Mutational analysis of a minibinder against a bacterial thioesterase domain-containing protein

The starting design was a 63-residue minibinder that sat with its third strand paired against a strand of the target, a bacterial thioesterase domain-containing protein. All structures and effects described here are computational predictions and have not been tested experimentally.

Target sequence: MDTPWPAMEGAHSPFISFIGGRLEEARPGYARISLRGVPALADAWGRMHAGAITAIMDSAVGAALGHLKVQRGRGTAPQATIAMDVSFVAPAASDDELVAEGRVVELDRNVAHGEAELRRRDGSLIARGSFVFVVGEGGRWPRPT

Starting binder sequence: SDSWREVEVDVEVDGKSFTLDLEYDVNPKVTPAMLIKDGYTIQVMILVDDDKKAEVKVKVKKN

Predicted starting complex, target first:
Amino acid sequence: MDTPWPAMEGAHSPFISFIGGRLEEARPGYARISLRGVPALADAWGRMHAGAITAIMDSAVGAALGHLKVQRGRGTAPQATIAMDVSFVAPAASDDELVAEGRVVELDRNVAHGEAELRRRDGSLIARGSFVFVVGEGGRWPRPT
Amino acid sequence: SDSWREVEVDVEVDGKSFTLDLEYDVNPKVTPAMLIKDGYTIQVMILVDDDKKAEVKVKVKKN
């Protein structure tokens, strides 16, 4: 029986598509998502909204984790972000094209740690962050211990 | 010194070329990857059998 092609929850989230995020590449433990700014993503001061930046970074790590889960034989396990810590080191214009690169640092049973950097196409750093995910088993979320 | 292997997967469709540079391990039996570029989605799976022989499956979709 052939191995089915995996469904990747983080790669085509309706919210990420809605804000204009586009997956460019994903593999176990790595993904890259681009975002071209539009007026709806501006904050009150005309800069790219911190929430949009955070969302793309989270989704990049999520897609990286999704592919890693397939490699680990857990491709159908659900995942959810449970912590985000983002540092904004430079402003971005609301019309910038930005690229988030996400990487999984560790997946230990039901918890994954990941990191992301968000840059302009020219490579200048806008933000970096760390993210924690819970990873379920058999369609269930793990219970707290 | 680790068990990682490198493979380049080259795909040509409609006169356009796509390259995925991938790493896989002989212990995990499945390594998936995805590239979305120029209106195409390229999906790859690297499948490793018990003899450590790798099979590469490719799926191409026009978006």

In strand 3, binder M34 and I36 formed backbone hydrogen bonds with target A26 and E24, respectively, and I36 also lay against target L23. Binder P32 nestled between target P28 and the helical residues H67, V70 and Q71. Binder T31 touched target P28 and hydrogen-bonded to target Q71, which also met the binder's own P28. Strands 4 and 5 faced the target's N-terminal loop, where binder Q43, M45, K57 and K59 surrounded target W5, and binder M45 and L47 contacted target T3. Each step mutated the best binder so far, called the reference, and was compared with it.

Step 1 combined L47Q and K59M and was expected to leave affinity about the same. Glutamine gave up the leucine's packing against target T3 and only grazed target D2, while methionine remained against target W5. This suggested that the lysine's charge was not essential. The starting design stayed the reference.

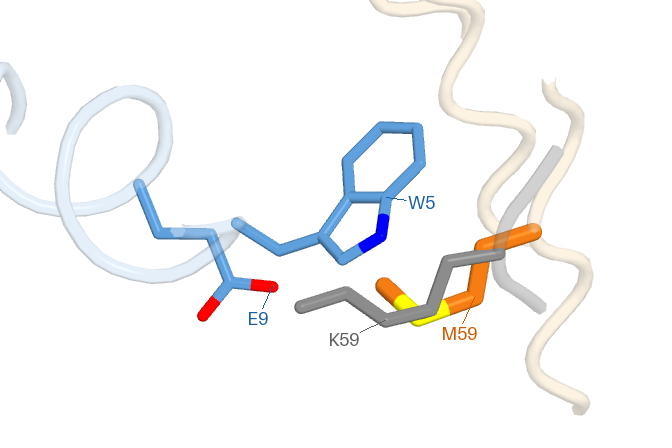
Binder K59M beside target W5 and E9, with the old side chain in gray, the new one in orange and target residues in blue. The close-ups each come from a single predicted structure, whose polar contacts are dashed; the description keeps to bonds found in a majority of the models.

Step 2, V44E with K59R, was expected to reduce affinity sharply and was discarded. Binder V44 had only brushed target W5, whereas K59 had rested against it. The variant could not be placed reliably on the target, so its contacts offered no explanation. Replacing a strand-favoring valine with a charged residue may have disturbed the sheet, but neither mutation was tried alone.

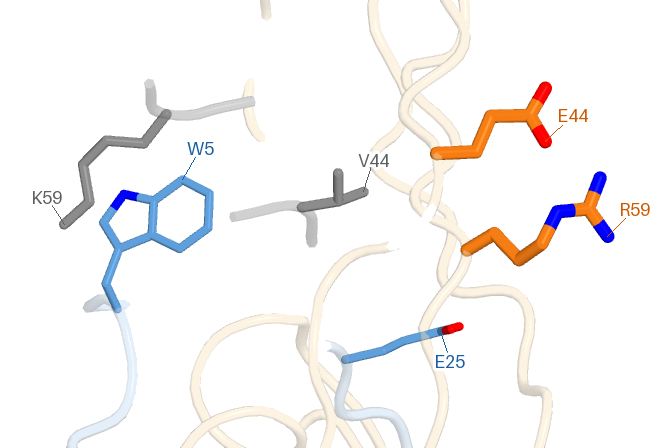
Binder K59R and V44E near target W5 and E25, with the variant overlaid on the reference pose.

In step 3, T31Q and M45T were expected to reduce affinity greatly and were not kept. No dependable binding mode emerged. The longer glutamine may have been unable to reproduce the hydrogen bond from binder T31 to target Q71, or threonine at position 45 may have been too short to span target T3 and W5.

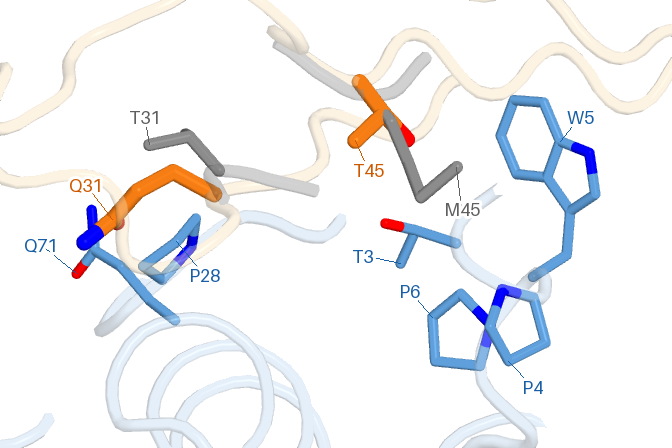
Binder T31Q and M45T superimposed on the reference pose, near target T3, W5, P28 and Q71.

Step 4 introduced P32G and I36F, which were expected to reduce affinity and were dropped. Without the proline ring, position 32 lost its close fit against target P28, H67, V70 and Q71 and made only glancing contacts. Phenylalanine kept the backbone bond to target E24 but lay against target R22 and E24 instead of L23. Either loss of nonpolar packing could have contributed, and new contacts elsewhere with target Q71 and R27 apparently did not compensate.

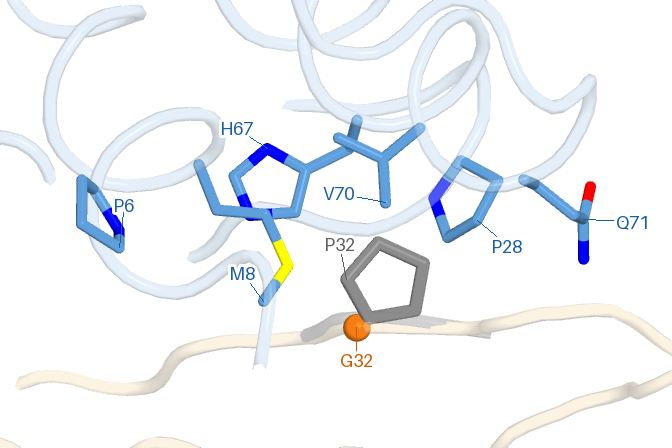
Binder P32G among target residues including P28, H67, V70 and Q71.

Step 5 paired M45I with K57R, and a large reduction in affinity was expected. Both original side chains had lain against target W5, and the variant had no reliable placement. Although the mutations preserved hydrophobicity and charge, a branched isoleucine or a broad guanidinium group may have fitted poorly around the indole ring. The reference was unchanged.

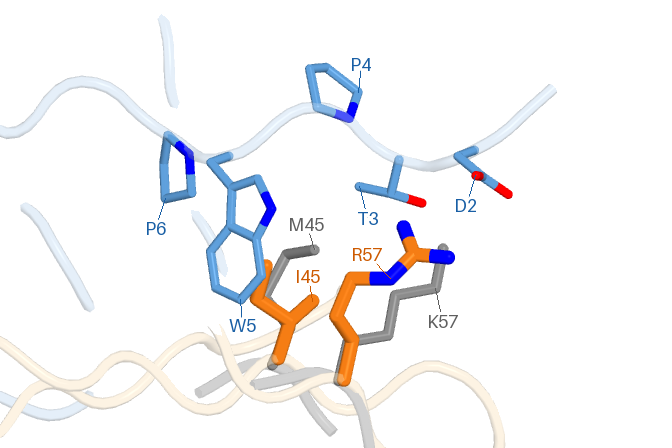
Binder M45I and K57R laid onto the reference pose, beside the target loop from D2 to P6.

Step 6 made the single mutation P32Q, which was expected to reduce affinity severely and was rejected. Glutamine still touched target V70 and reached target P6, but no longer packed against target P28, H67 or Q71. Neighboring binder T31 also lost its contact with target P28. The compact, rigid proline therefore seemed to suit this recess better than a flexible polar chain, perhaps also by holding the adjacent backbone in place.

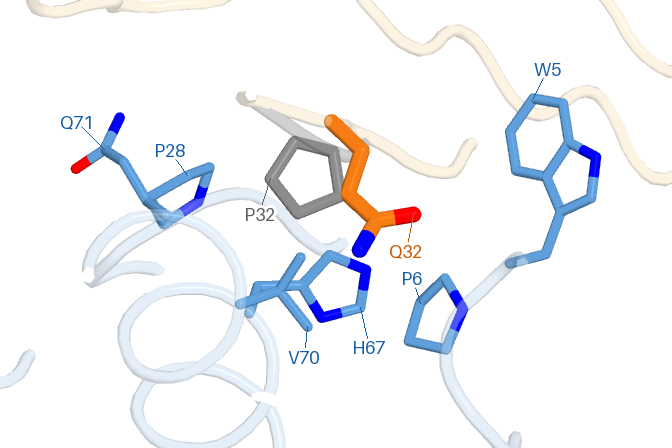
Binder P32Q with target W5, P6, P28, H67, V70 and Q71.

In step 7, A33E together with M45L was expected to reduce affinity greatly, and the pair was set aside. Binder A33 had been in marginal contact with target A26, R27 and H67, while M45 had bridged target T3 and W5. The variant's position on the target was uncertain. Crowding by the glutamate and the shorter reach of leucine were both plausible causes.

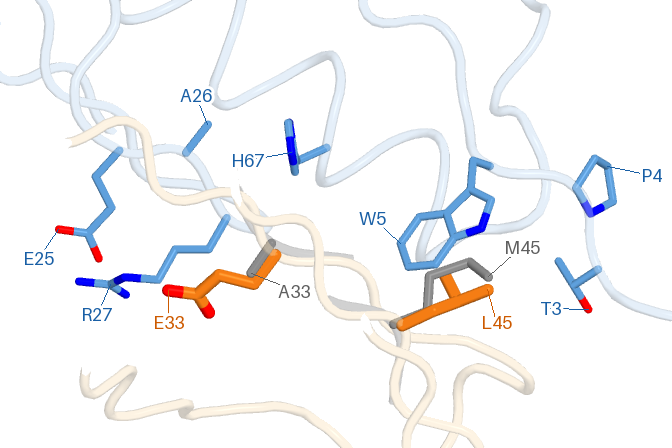
Binder M45L and A33E overlaid on the reference pose, near target T3, W5, A26, R27 and H67.

Step 8, L35H with Q43Y, was expected to reduce affinity and was not retained. Histidine, like the leucine before it, only skimmed the target strand. Tyrosine kept the contact with target W5 and extended to target M8 and E9. However, binder T31 lost both its contact with target P28 and its hydrogen bond to target Q71, and binder I36 left target L23. The added contacts may thus have come at the cost of the seating of strand 3.

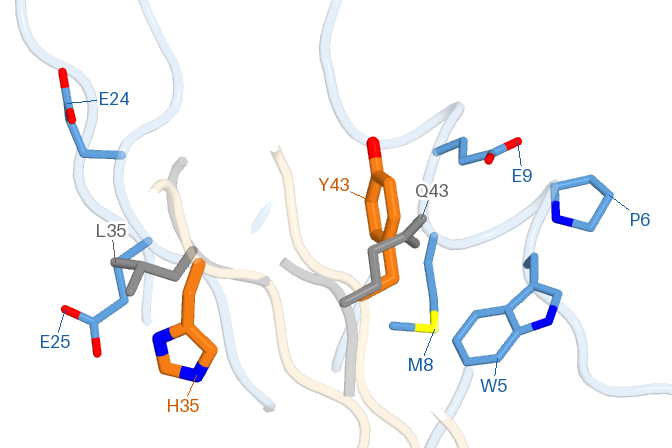
Binder Q43Y and L35H near target W5, M8, E9, E24 and E25.

Step 9 introduced P28E in the binder loop preceding strand 3 and was expected to enhance affinity. Glutamate lay against target Q71, as proline had, and binder M34 gained a contact with target H67. A more flexible loop, or a negative charge near target R72, might have helped, although no salt bridge was seen. This variant became the reference.

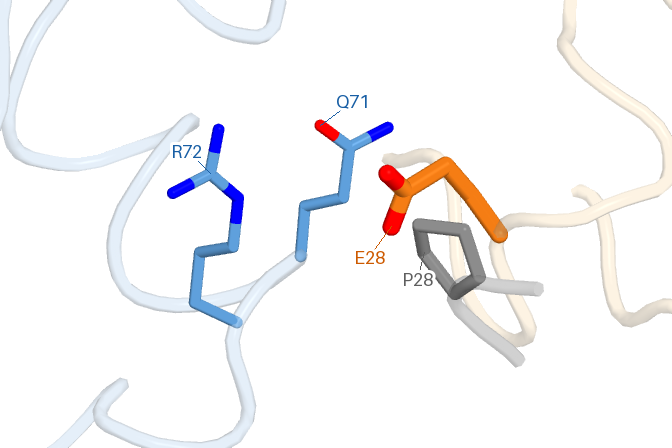
Binder P28E beside target Q71 and R72.

Step 10 added M34I and L47V, which were expected to enhance affinity further. Methionine at position 34 had reached target M8 and H67. Isoleucine instead packed directly against target A26 while preserving the backbone bond to it. Valine maintained the contact with target T3, and binder A33 settled against target R27. Both new residues were beta-branched, a shape that favors strands, so they may have steadied the sheet, but their contributions could not be separated. Both were carried forward with P28E as the new reference.

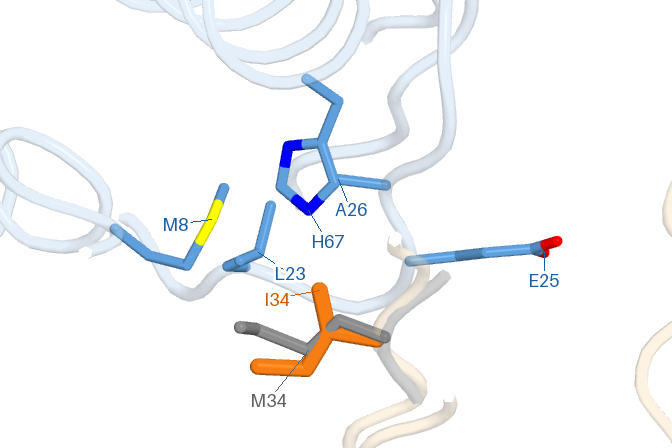
Binder M34I with target M8, L23, E25, A26 and H67.

In step 11, Q43E was expected to have little effect on affinity and was not adopted. Glutamate rested against target W5 just as the similarly shaped glutamine had, suggesting that this contact did not depend on a neutral amide.

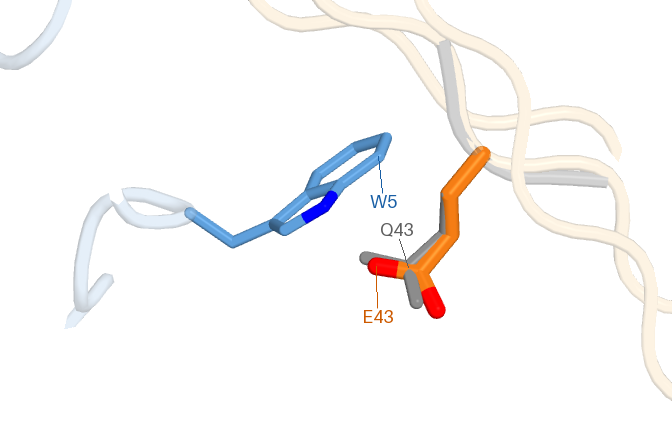
Binder Q43E next to target W5.

Step 12, K52G, left the expected affinity essentially unchanged. Neither lysine nor glycine at this strand 5 position made a persistent contact with the target, and the reference was retained.

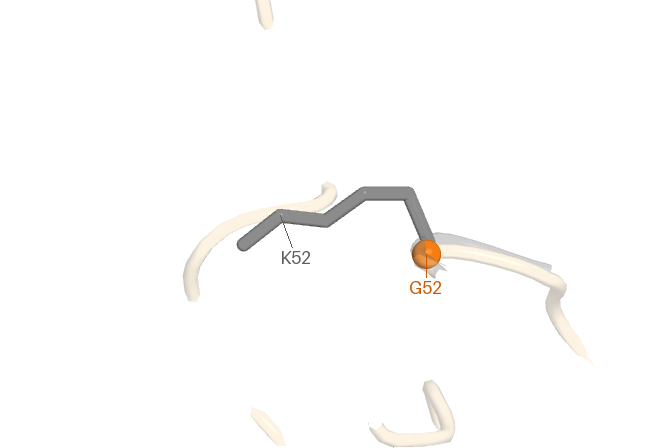
Binder K52G, with no target residue near enough to be drawn.

For D10N in step 13, no appreciable change in affinity was expected. This strand 1 position lay outside the interface before and after, which probably explained why removing its charge mattered little. The mutation was not kept.

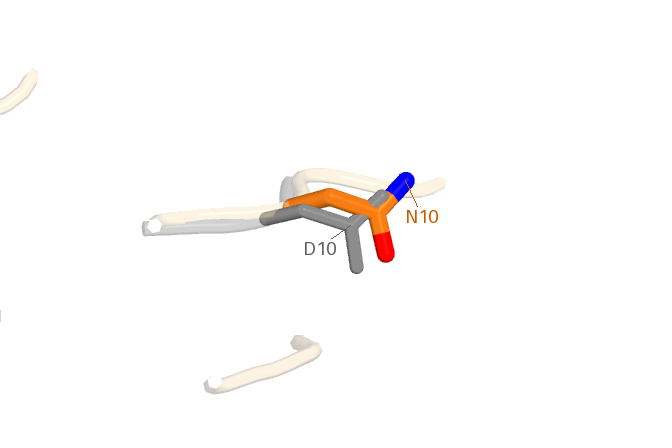
Binder D10N, with no target residue within drawing range.

Step 14 combined Q43R and M45R and was expected to preserve affinity without improving it, so the reference stood. Both arginines lay against target W5. At position 45, a hydrogen bond to the backbone of target P4 replaced the packing that methionine made against target T3 and P4 in the reference, while binder K57 lost contact with target W5. The long, unbranched stem of arginine may have stood in for methionine, with gains and losses roughly balancing.

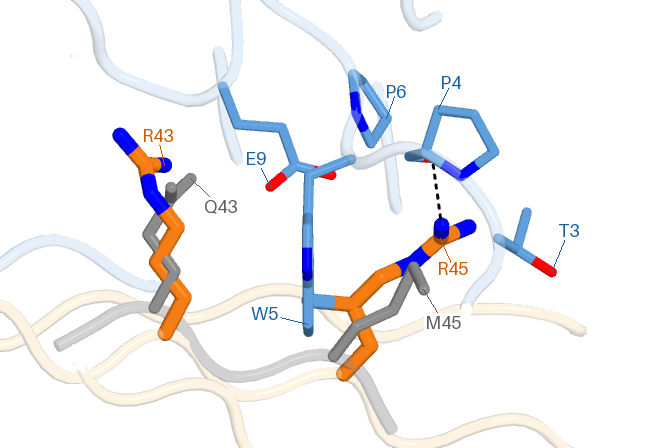
Binder M45R and Q43R near target T3, P4, W5, P6 and E9.

Step 15 made the mutation N27K, which was expected to be neutral for affinity and was not carried forward. Although adjacent to binder E28, this loop position had no lasting contact with the target as either asparagine or lysine.

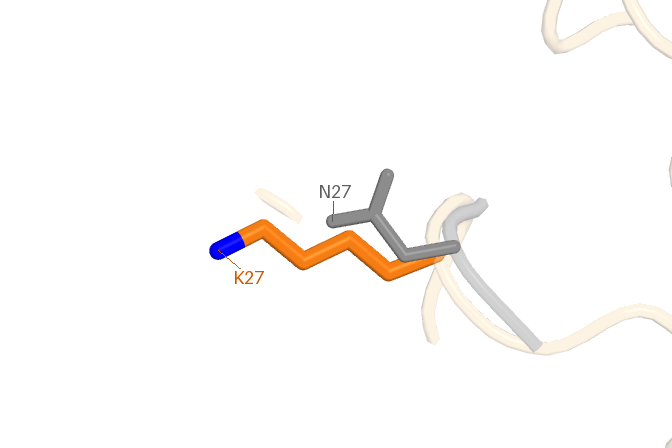
Binder N27K, with no target residue close enough to show.

In step 16, I36K and M45Y were expected to reduce affinity and were discarded. Lysine retained the backbone bond to target E24 but left target L23, lying against target E9 and E24 and hydrogen-bonding to the E9 backbone. Tyrosine contacted target P4 and W5 but not T3. The new polar interaction apparently did not make up for the lost packing, though either mutation could have been responsible.

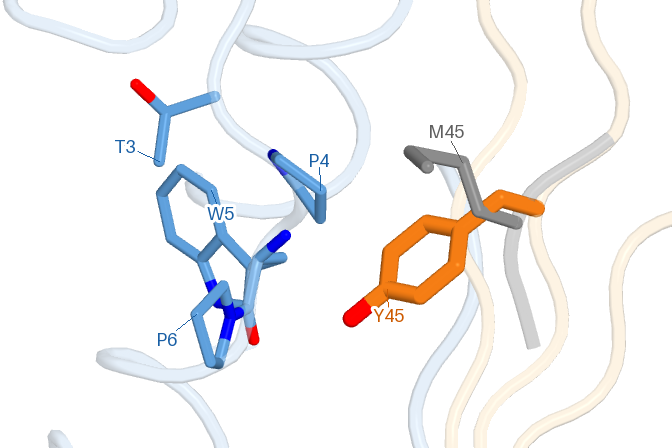
Binder M45Y beside target T3, P4, W5 and P6.

The best design overall was that of step 10, carrying P28E, M34I and L47V. Together these mutations were expected to enhance affinity greatly over the starting design, and the interface was modelled with confidence.

Final binder sequence: SDSWREVEVDVEVDGKSFTLDLEYDVNEKVTPAILIKDGYTIQVMIVVDDDKKAEVKVKVKKN

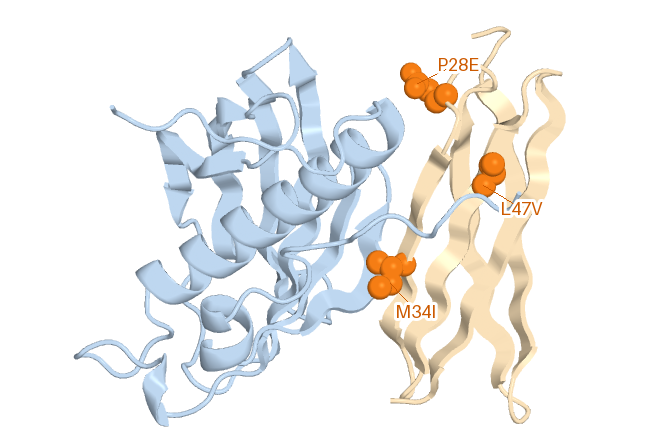
The whole final complex, with the target in pale blue, the binder in pale orange and the side chains changed by P28E, M34I and L47V as orange spheres.

Overall, the predictions favored a binder strand paired through the backbone of positions 34 and 36 with target A26 and E24, with isoleucines at both positions packing against target A26 and L23. They favored proline at binder position 32, between target P28 and the helix, with threonine at 31 hydrogen-bonding to target Q71 and glutamate at 28 lying against it. Single mutations supported the choices at 28 and 32, whereas the others rested on paired changes. Around target W5, the predictions favored long, flexible side chains at binder positions 43, 45, 57 and 59, with charge appearing unimportant at 43, and valine at 47 sufficed to cover target T3.

The predictions disfavored replacing binder P32, as well as variants that drew position 36 away from target L23 or broke the bond between binder T31 and target Q71. They also disfavored pairs that placed a short, branched or aromatic residue at binder position 45, glutamate at 33 or 44, or arginine at 57 or 59, although none of these changes was examined alone.